The target was an acylphosphatase from the Parcubacteria group, a member of an enzyme family that hydrolyses acyl phosphates. Its binding site comprised a loop, the helix that follows it, and neighbouring surface, and the binder was a nanobody (VHH) of 121 residues.

Target sequence: MIKRVTLKISGLVQGVGYRYLAQREAKKRGFVGYIKNLADGSVELVAEGEEKNLKDFIQWCYNGVGPAQVQKIEENWSEATGNFDDFVIR

Starting nanobody: ELQLVESGGGLVQAGGSLTVSCAASGSISSMDYLGWSRQAPGKERELVAEIIEGSLIDYADTVKGRFTISRDNAKNTLYLQMNSLKPEDTAMYYCAAISVDPLTGEISFYWGQGTQVTVSG

Here is the predicted structure of the unmutated complex.
Amino acid sequence: MIKRVTLKISGLVQGVGYRYLAQREAKKRGFVGYIKNLADGSVELVAEGEEKNLKDFIQWCYNGVGPAQVQKIEENWSEATGNFDDFVIR
Amino acid sequence: ELQLVESGGGLVQAGGSLTVSCAASGSISSMDYLGWSRQAPGKERELVAEIIEGSLIDYADTVKGRFTISRDNAKNTLYLQMNSLKPEDTAMYYCAAISVDPLTGEISFYWGQGTQVTVSG
Repeated sequence: MIKRVTLKISGLVQGVGYRYLAQREAKKRGFVGYIKNLADGSVELVAEGEEKNLKDFIQWCYNGVGPAQVQKIEENWSEATGNFDDFVIR
Repeated sequence: ELQLVESGGGLVQAGGSLTVSCAASGSISSMDYLGWSRQAPGKERELVAEIIEGSLIDYADTVKGRFTISRDNAKNTLYLQMNSLKPEDTAMYYCAAISVDPLTGEISFYWGQGTQVTVSG
């Protein structure tokens, strides 16, 4: 089932290459959507794809990468819009 | 083992300019990510500027128009030119790099220890 998830990722996640690595991983897994930095130091990630695969991807996002230290991920699930055709950094 | 060393920090008056450098012990021309972040006392580390995949340049809103990120591949050095400095720019400045091996896909991370910039005034 194709779903949409909106993530708010908090921690040491800006200026550490997190958006780049998350985009690379999302594309590798076949997701569409975007990732952007938020003014409060967190990262917003929106992804559409198969629900099971999105759950596995969220686990990857939480495990952190390199100097990134993920403190919390807030998840909001919804129906996919089909309005994305790539996974981009905003 | 590639290492990053920041330098060029110091004390500068408000309205002044300063360039900080991040020297790599190896090639930076192949890096998939190069970036600057900063941490002021009592604050969270925040983005300053970054170069993604050699061409996508992004700046924090608080520094846009005043700071310029650049690199010199021949010297293996990343730069941050800071103009119109304000007391709120006072922070430890850190550089970071990521490389992805084009054959294996392995990801390597590099992170410096920082250089202090203090803006008085």

Residues are numbered sequentially along each chain, not by an antibody scheme. All structures and binding effects came from computation rather than measurement.

In the starting model, binder Tyr33 lay against target Val16, Gly17 and Tyr20, where the loop meets the helix. The binder's CDR3 covered target Tyr20, Leu21 and Arg24 and reached Pro67. In CDR2, Glu50 and Asp58 formed salt bridges with target Arg19.

## Variant 1: D32F and G105R

Our model estimated that D32F with G105R diminished binding. In CDR1, Phe32 rested on target Tyr20 as aspartate had. In CDR3, Arg105 brought a positive charge close to target Arg24, a plausible source of repulsion. Binder Ile52 and Leu56 also lost contact with target Ile89.

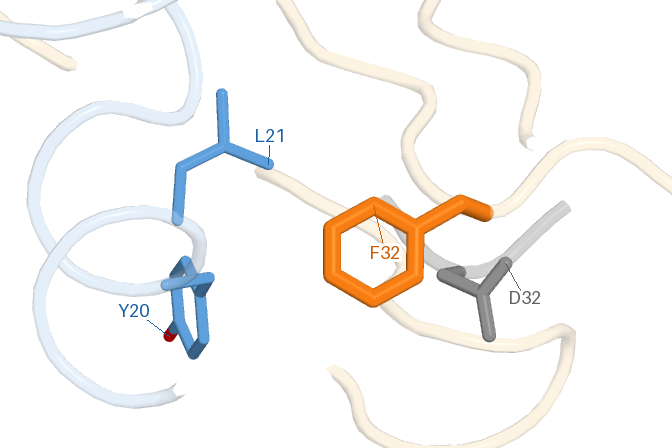
D32F beside target Tyr20 and Leu21, with the old side chain gray, the new one orange and target residues blue. Only one of the repeated predictions is pictured each time, with dashes for its possible hydrogen bonds; only those that persist from model to model count as bonds in the text.

## Variant 2: E53D and L56I

The predicted consequence of E53D with L56I was largely preserved binding. In CDR2, Glu53 had touched target Tyr20 and Leu56 target Ile89. Neither replacement kept a steady contact, which suggested that these two interactions contributed little. The starting design remained the current lead.

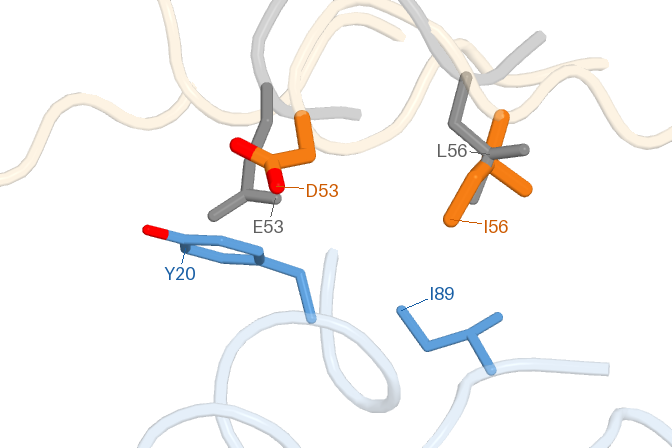
L56I and E53D with target Tyr20 and Ile89.

## Variant 3: D32N and Y33R

For D32N with Y33R, the model expected binding to fall. Binder Asn32 still met target Tyr20, but Arg33 kept only target Gly17, giving up Val16 and Tyr20. A flexible, charged side chain probably replaced the aromatic ring poorly. Binder Glu53 gained a hydrogen bond to target Tyr20, while packing against target Ile89 disappeared.

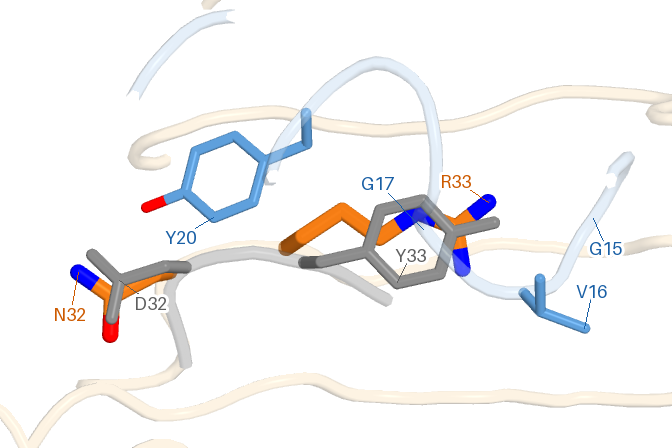
Y33R and D32N with target Gly15, Val16, Gly17 and Tyr20.

## Variant 4: V100L and G105Y

With V100L and G105Y, the nanobody was predicted to bind about as strongly as before. In CDR3, Leu100 retained valine's contact with target Arg24 but not Tyr20, and Tyr105 found no stable partner. The extra bulk apparently offered little, and neither mutation was kept.

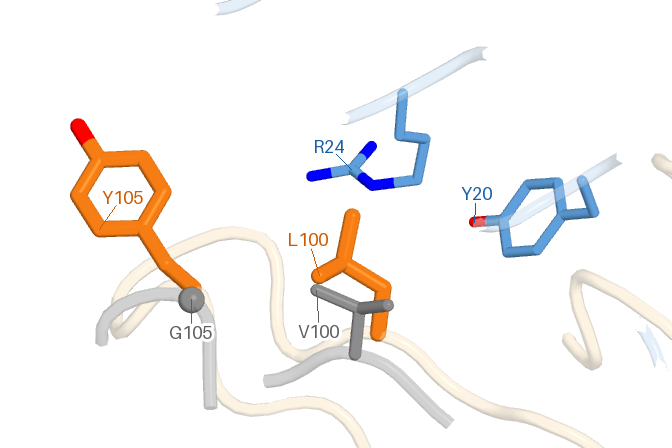
V100L and G105Y with target Tyr20 and Arg24.

## Variant 5: E53D and I107V

Between the current lead and the E53D/I107V variant, neither was clearly the better predicted binder. Both shorter side chains kept their partners: binder Asp53 met target Tyr20, and binder Val107 met target Leu21. These conservative mutations seemed tolerated but were not adopted.

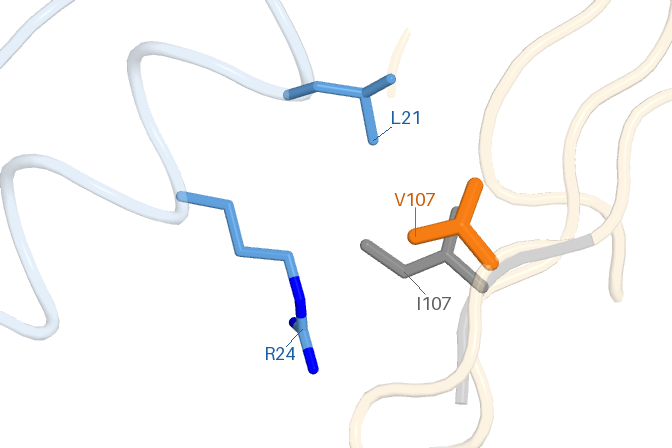
I107V with target Leu21 and Arg24.

## Variant 6: D32F and Y33R

Our model estimated that D32F with Y33R greatly diminished binding. No reliable pose emerged, so the new contacts could not be assessed. Both mutations had appeared in weaker variants, and together they replaced two CDR1 side chains that had rested on target Tyr20.

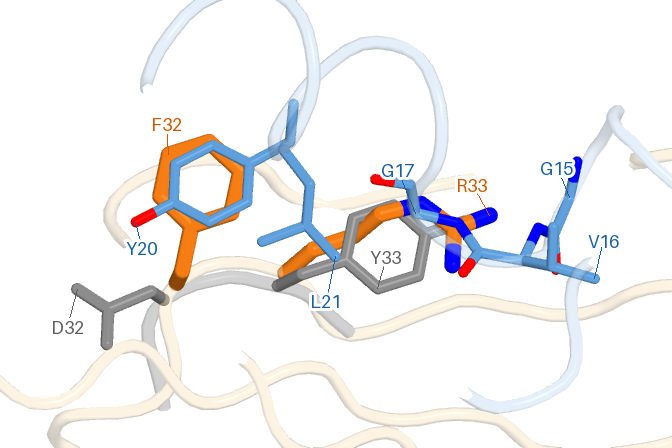
Y33R and D32F laid onto the earlier design's pose, with target Gly15 to Gly17, Tyr20 and Leu21.

## Variant 7: Y33W and I98V

The predicted consequence of Y33W with I98V was strengthened binding. Binder Trp33 lay against target Gly15 and Gly17, giving up tyrosine's contacts with Val16 and Tyr20. In CDR3, Val98 kept target Leu21 but withdrew from Gly17. The smaller residue may have made room for the larger ring, although the contacts alone did not explain the gain. This variant became the current lead.

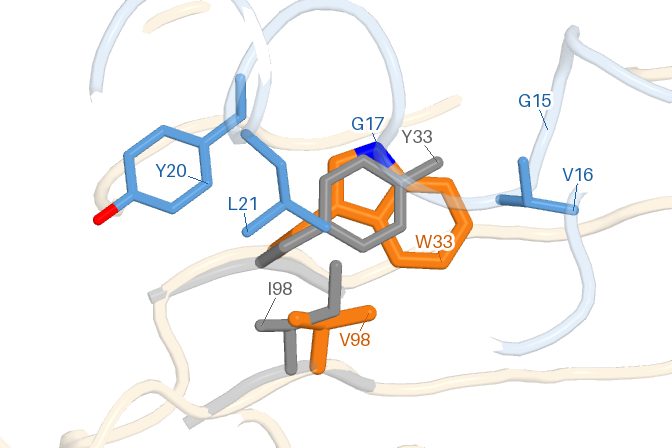
Y33W and I98V with target Gly15 to Gly17, Tyr20 and Leu21.

## Variant 8: D32G and W33Y

For D32G with W33Y, the model expected binding to rise. Binder Gly32 gave up aspartate's hydrogen bond to target Tyr20 and hardly reached the ring. The restored Tyr33 hydrogen-bonded to the backbone of target Gly15 and lay across Gly15, Val16, Gly17 and Tyr20.

Binder Val98 and Val100 also gained contact with target Tyr20, suggesting that removing the aspartate let its neighbours close around that ring. The new current lead carried D32G and I98V relative to the start.

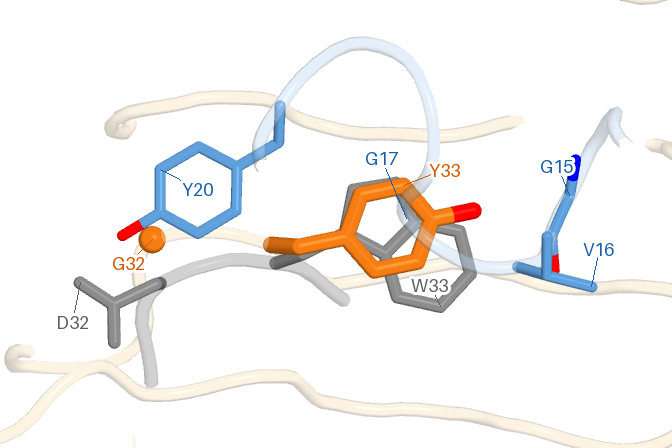
W33Y and D32G with target Gly15 to Gly17 and Tyr20.

## Variant 9: G32D and I107V

With G32D and I107V, the nanobody was predicted to bind less strongly. Binder Asp32 recovered its hydrogen bond to target Tyr20, but binder Tyr33, Val98 and Val100 all lost contact with that ring. Binder Val107 still touched target Leu21 and had been tolerated earlier, making aspartate the likelier cause. One hydrogen bond apparently did not repay the lost packing.

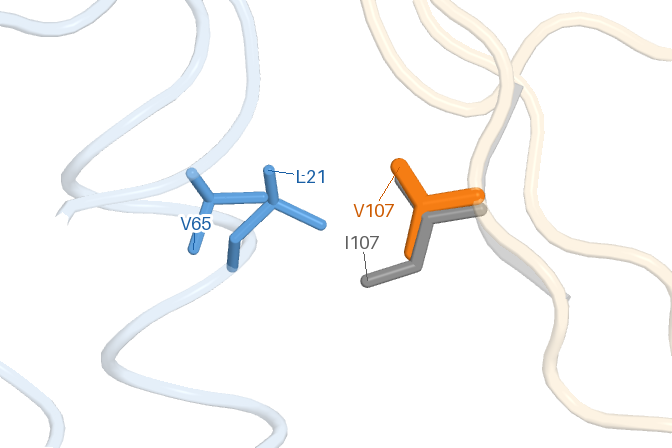
I107V with target Leu21 and Val65.

## Variant 10: G32M and V98W

Between the current lead and the G32M/V98W variant, the better predicted binder was the lead, by far. Binder Met32 made no steady contact. Trp98 kept valine's partners, target Tyr20 and Leu21, and added a hydrogen bond to the target Val16 backbone. However, CDR2 lost target Ile89, perhaps because the added bulk disturbed the fit.

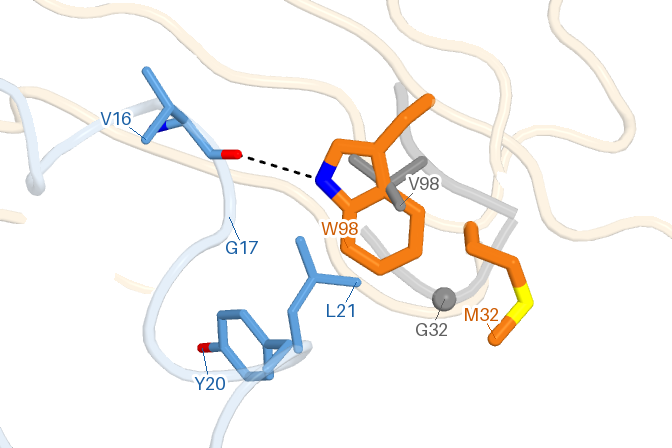
V98W and G32M with target Val16, Gly17, Tyr20 and Leu21.

## Variant 11: I52W and V98M

Our model estimated that I52W with V98M sharply diminished binding. Both larger residues added a partner, Trp52 reaching target Arg19 and Met98 reaching target Gly17. Meanwhile, binder Tyr33 lost its packing against target Gly15 and Val16, and binder Leu56 left target Ile89. Crowding may have spoiled the existing fit.

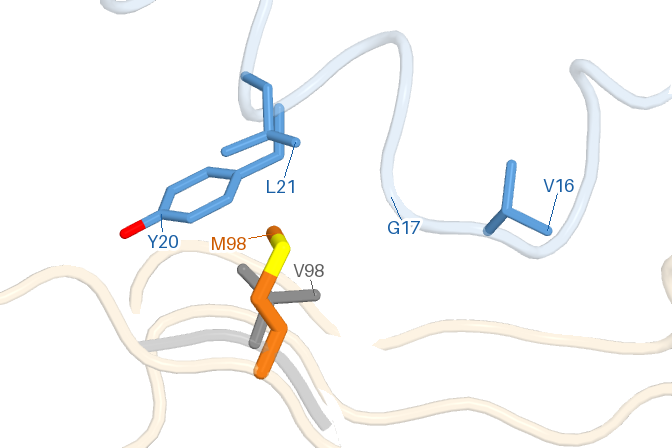
V98M with target Val16, Gly17, Tyr20 and Leu21.

## Variant 12: Y33I and I52L

The predicted consequence of Y33I with I52L was much weaker binding. Lacking tyrosine's reach and hydroxyl, binder Ile33 lost the hydrogen bond to target Gly15 and touched only Gly17 and Tyr20. Binder Leu52 kept target Tyr20 but lost Ile89. Hydrophobic character alone seemed insufficient, though either mutation could have been responsible.

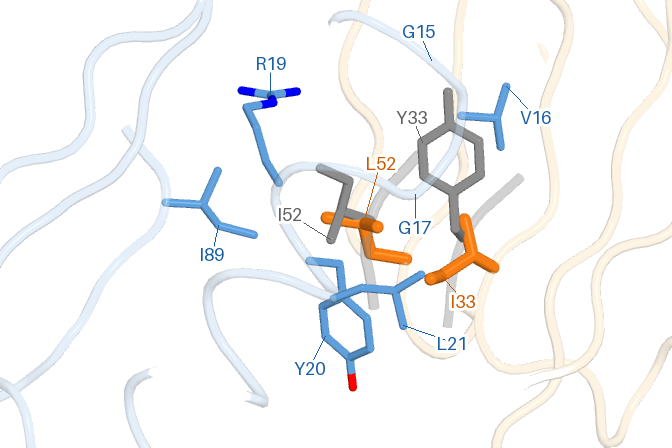
Y33I and I52L with target Gly15 to Gly17, Arg19 to Leu21, and Ile89.

## Variant 13: V100Y and F109L

For V100Y with F109L, the model expected binding to fall. Where valine had touched target Tyr20 and Arg24, Tyr100 also reached Leu21 and Glu25, making a hydrogen bond to Glu25 and a backbone hydrogen bond with Tyr20. Binder Leu109 kept target Gly66 and Pro67 but lost phenylalanine's contacts with Leu21 and Val65, and binder Tyr33 stopped packing against target Gly15. These losses may have outweighed the gains.

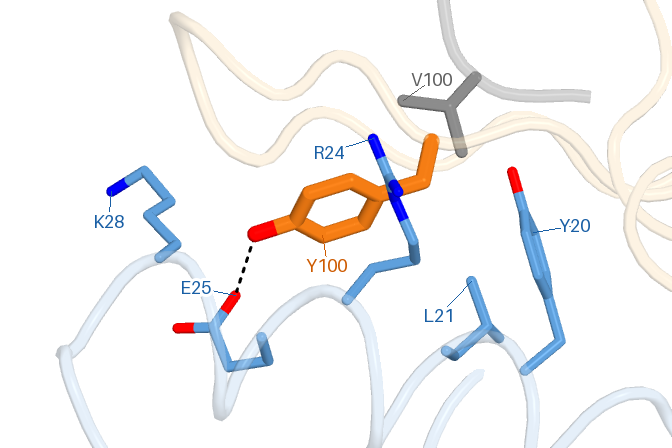
V100Y with target Tyr20, Leu21, Arg24, Glu25 and Lys28.

## Variant 14: V100Y and F109D

With V100Y and F109D, the nanobody was predicted to bind more strongly. Binder Tyr100 made the same helix contacts as in the preceding variant, Asp109 touched only target Pro67, and binder Glu53 gained a salt bridge with target Arg24.

The two variants differed only at position 109, so aspartate was favoured over leucine in this setting despite touching less of the target. Its negative charge may have suited a site bearing several basic residues, but its direct contacts did not explain the advantage. Both mutations entered the current lead.

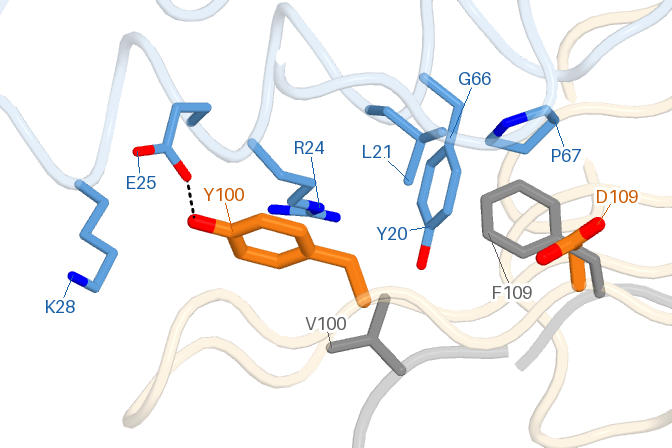
V100Y and F109D with target Tyr20, Leu21, Arg24, Glu25, Gly66 and Pro67.

## Variant 15: S99R and Y100V

Between the current lead and the S99R/Y100V variant, the better predicted binder was the lead. Binder Ser99 had only grazed the helix, and arginine found no steady partner. Val100 retreated to target Tyr20 and Arg24, losing tyrosine's hydrogen bonds, and the salt bridge from binder Glu53 disappeared. This was consistent with a useful role for Tyr100.

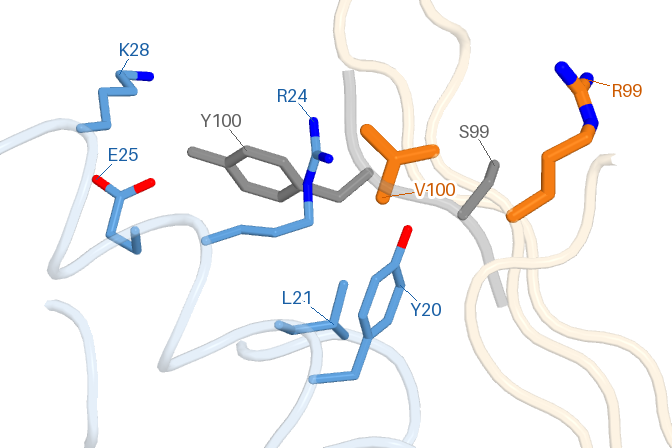
Y100V and S99R with target Tyr20, Leu21, Arg24, Glu25 and Lys28.

## Variant 16: G32F and L56T

Our model estimated that G32F with L56T greatly diminished binding. Unlike glycine, Phe32 pressed against target Tyr20, Leu21 and Arg24, but the nanobody shifted, and binder positions 52 and 56 both lost target Ile89. Losing the Leu56 contact had been tolerated in variant 2, so the bulky Phe32 was the likelier cause.

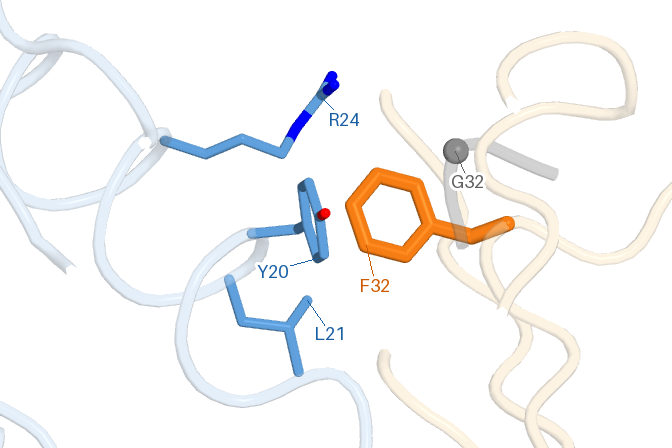
G32F with target Tyr20, Leu21 and Arg24.

## Variant 17: Y33F and S99P

The predicted consequence of Y33F with S99P was greatly weakened binding. Without a hydroxyl, binder Phe33 lost the hydrogen bond to target Gly15, and it also left target Tyr20. Pro99 scarcely met the target but may have constrained the CDR3 backbone. The pose moved, breaking the links from binder Tyr100 to target Glu25 and from binder Glu53 to target Arg24. The two mutations' effects could not be separated.

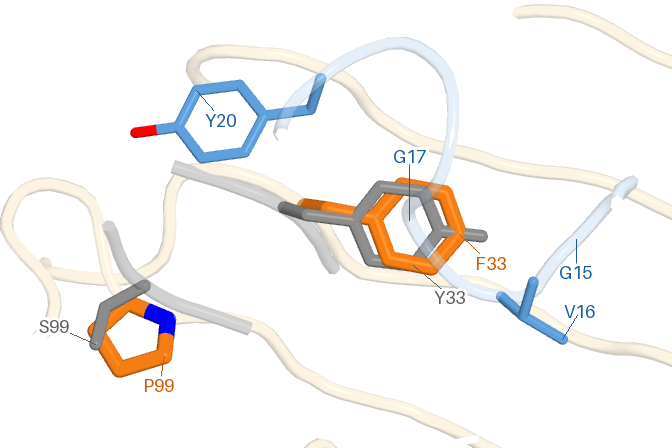
Y33F and S99P with target Gly15 to Gly17 and Tyr20.

## Variant 18: Y100V and P102F

For Y100V with P102F, the model expected binding to fall. Binder Pro102 had brushed target Lys28, whereas phenylalanine made no lasting contact. Val100 again gave up target Leu21 and Glu25, and the salt bridge to target Arg24 again vanished. Repeating these losses with a different companion mutation strengthened the case for Tyr100.

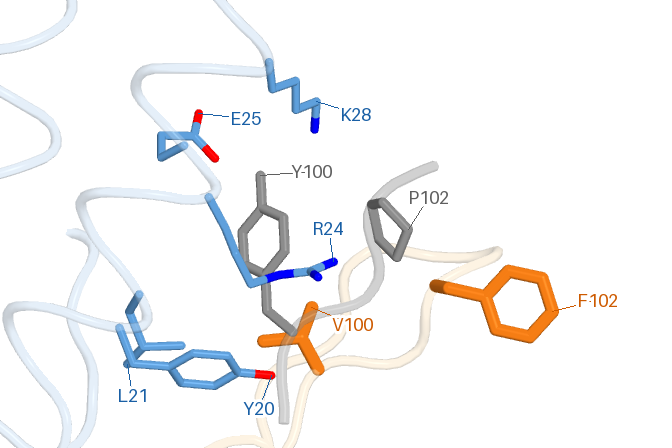
Y100V and P102F with target Tyr20, Leu21, Arg24, Glu25 and Lys28.

## Variant 19: I52F and I107Q

With I52F and I107Q, the nanobody was predicted to bind less strongly. Binder Phe52 added contact with target Arg19. Gln107 kept target Leu21 and exchanged packing on Pro67 for hydrogen bonds to the target backbone at Gly64 and Gly66. The contacts gave no clear explanation, although burying a polar amide can cost more than its hydrogen bonds return.

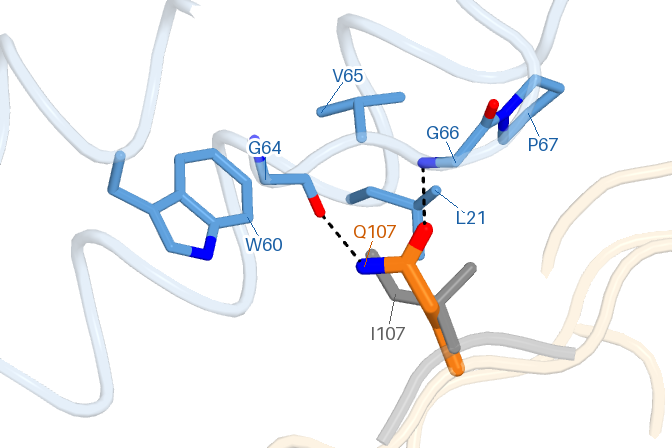
I107Q with target Leu21, Trp60 and Gly64 to Pro67.

## The final design and the target's preferences

Variant 14 was the best design overall, carrying D32G, I98V, V100Y and F109D. It was predicted to bind far better than the start, with a confidently modelled interface.

Final sequence: ELQLVESGGGLVQAGGSLTVSCAASGSISSMGYLGWSRQAPGKERELVAEIIEGSLIDYADTVKGRFTISRDNAKNTLYLQMNSLKPEDTAMYYCAAVSYDPLTGEISDYWGQGTQVTVSG

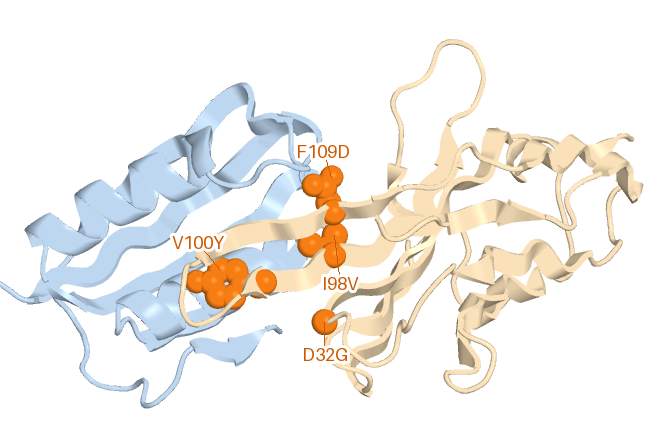
The final complex, with the target pale blue, the binder pale orange and side chains that differ from the start as orange spheres.

The predictions favoured a binder that closed around target Tyr20 and Leu21 with two tyrosines: Tyr33 hydrogen-bonded to the backbone of target Gly15, and Tyr100 lying along the helix to target Glu25. They favoured small neighbours, glycine at binder position 32 and valine at 98, with isoleucines at 52 and 107 supplying nonpolar packing. Acidic binder residues met the target's arginines, Glu53 pairing with Arg24 and the unvaried Glu50 and Asp58 with Arg19. Alongside Tyr100, aspartate was preferred to leucine at 109.

Because mutations came in pairs, most individual preferences remained inferences. The predictions argued against bulk at binder positions 32, 52 and 98, against arginine, isoleucine or phenylalanine at 33, and against positive charge near target Arg24. Extra contacts were generally disfavoured when they displaced the surrounding packing.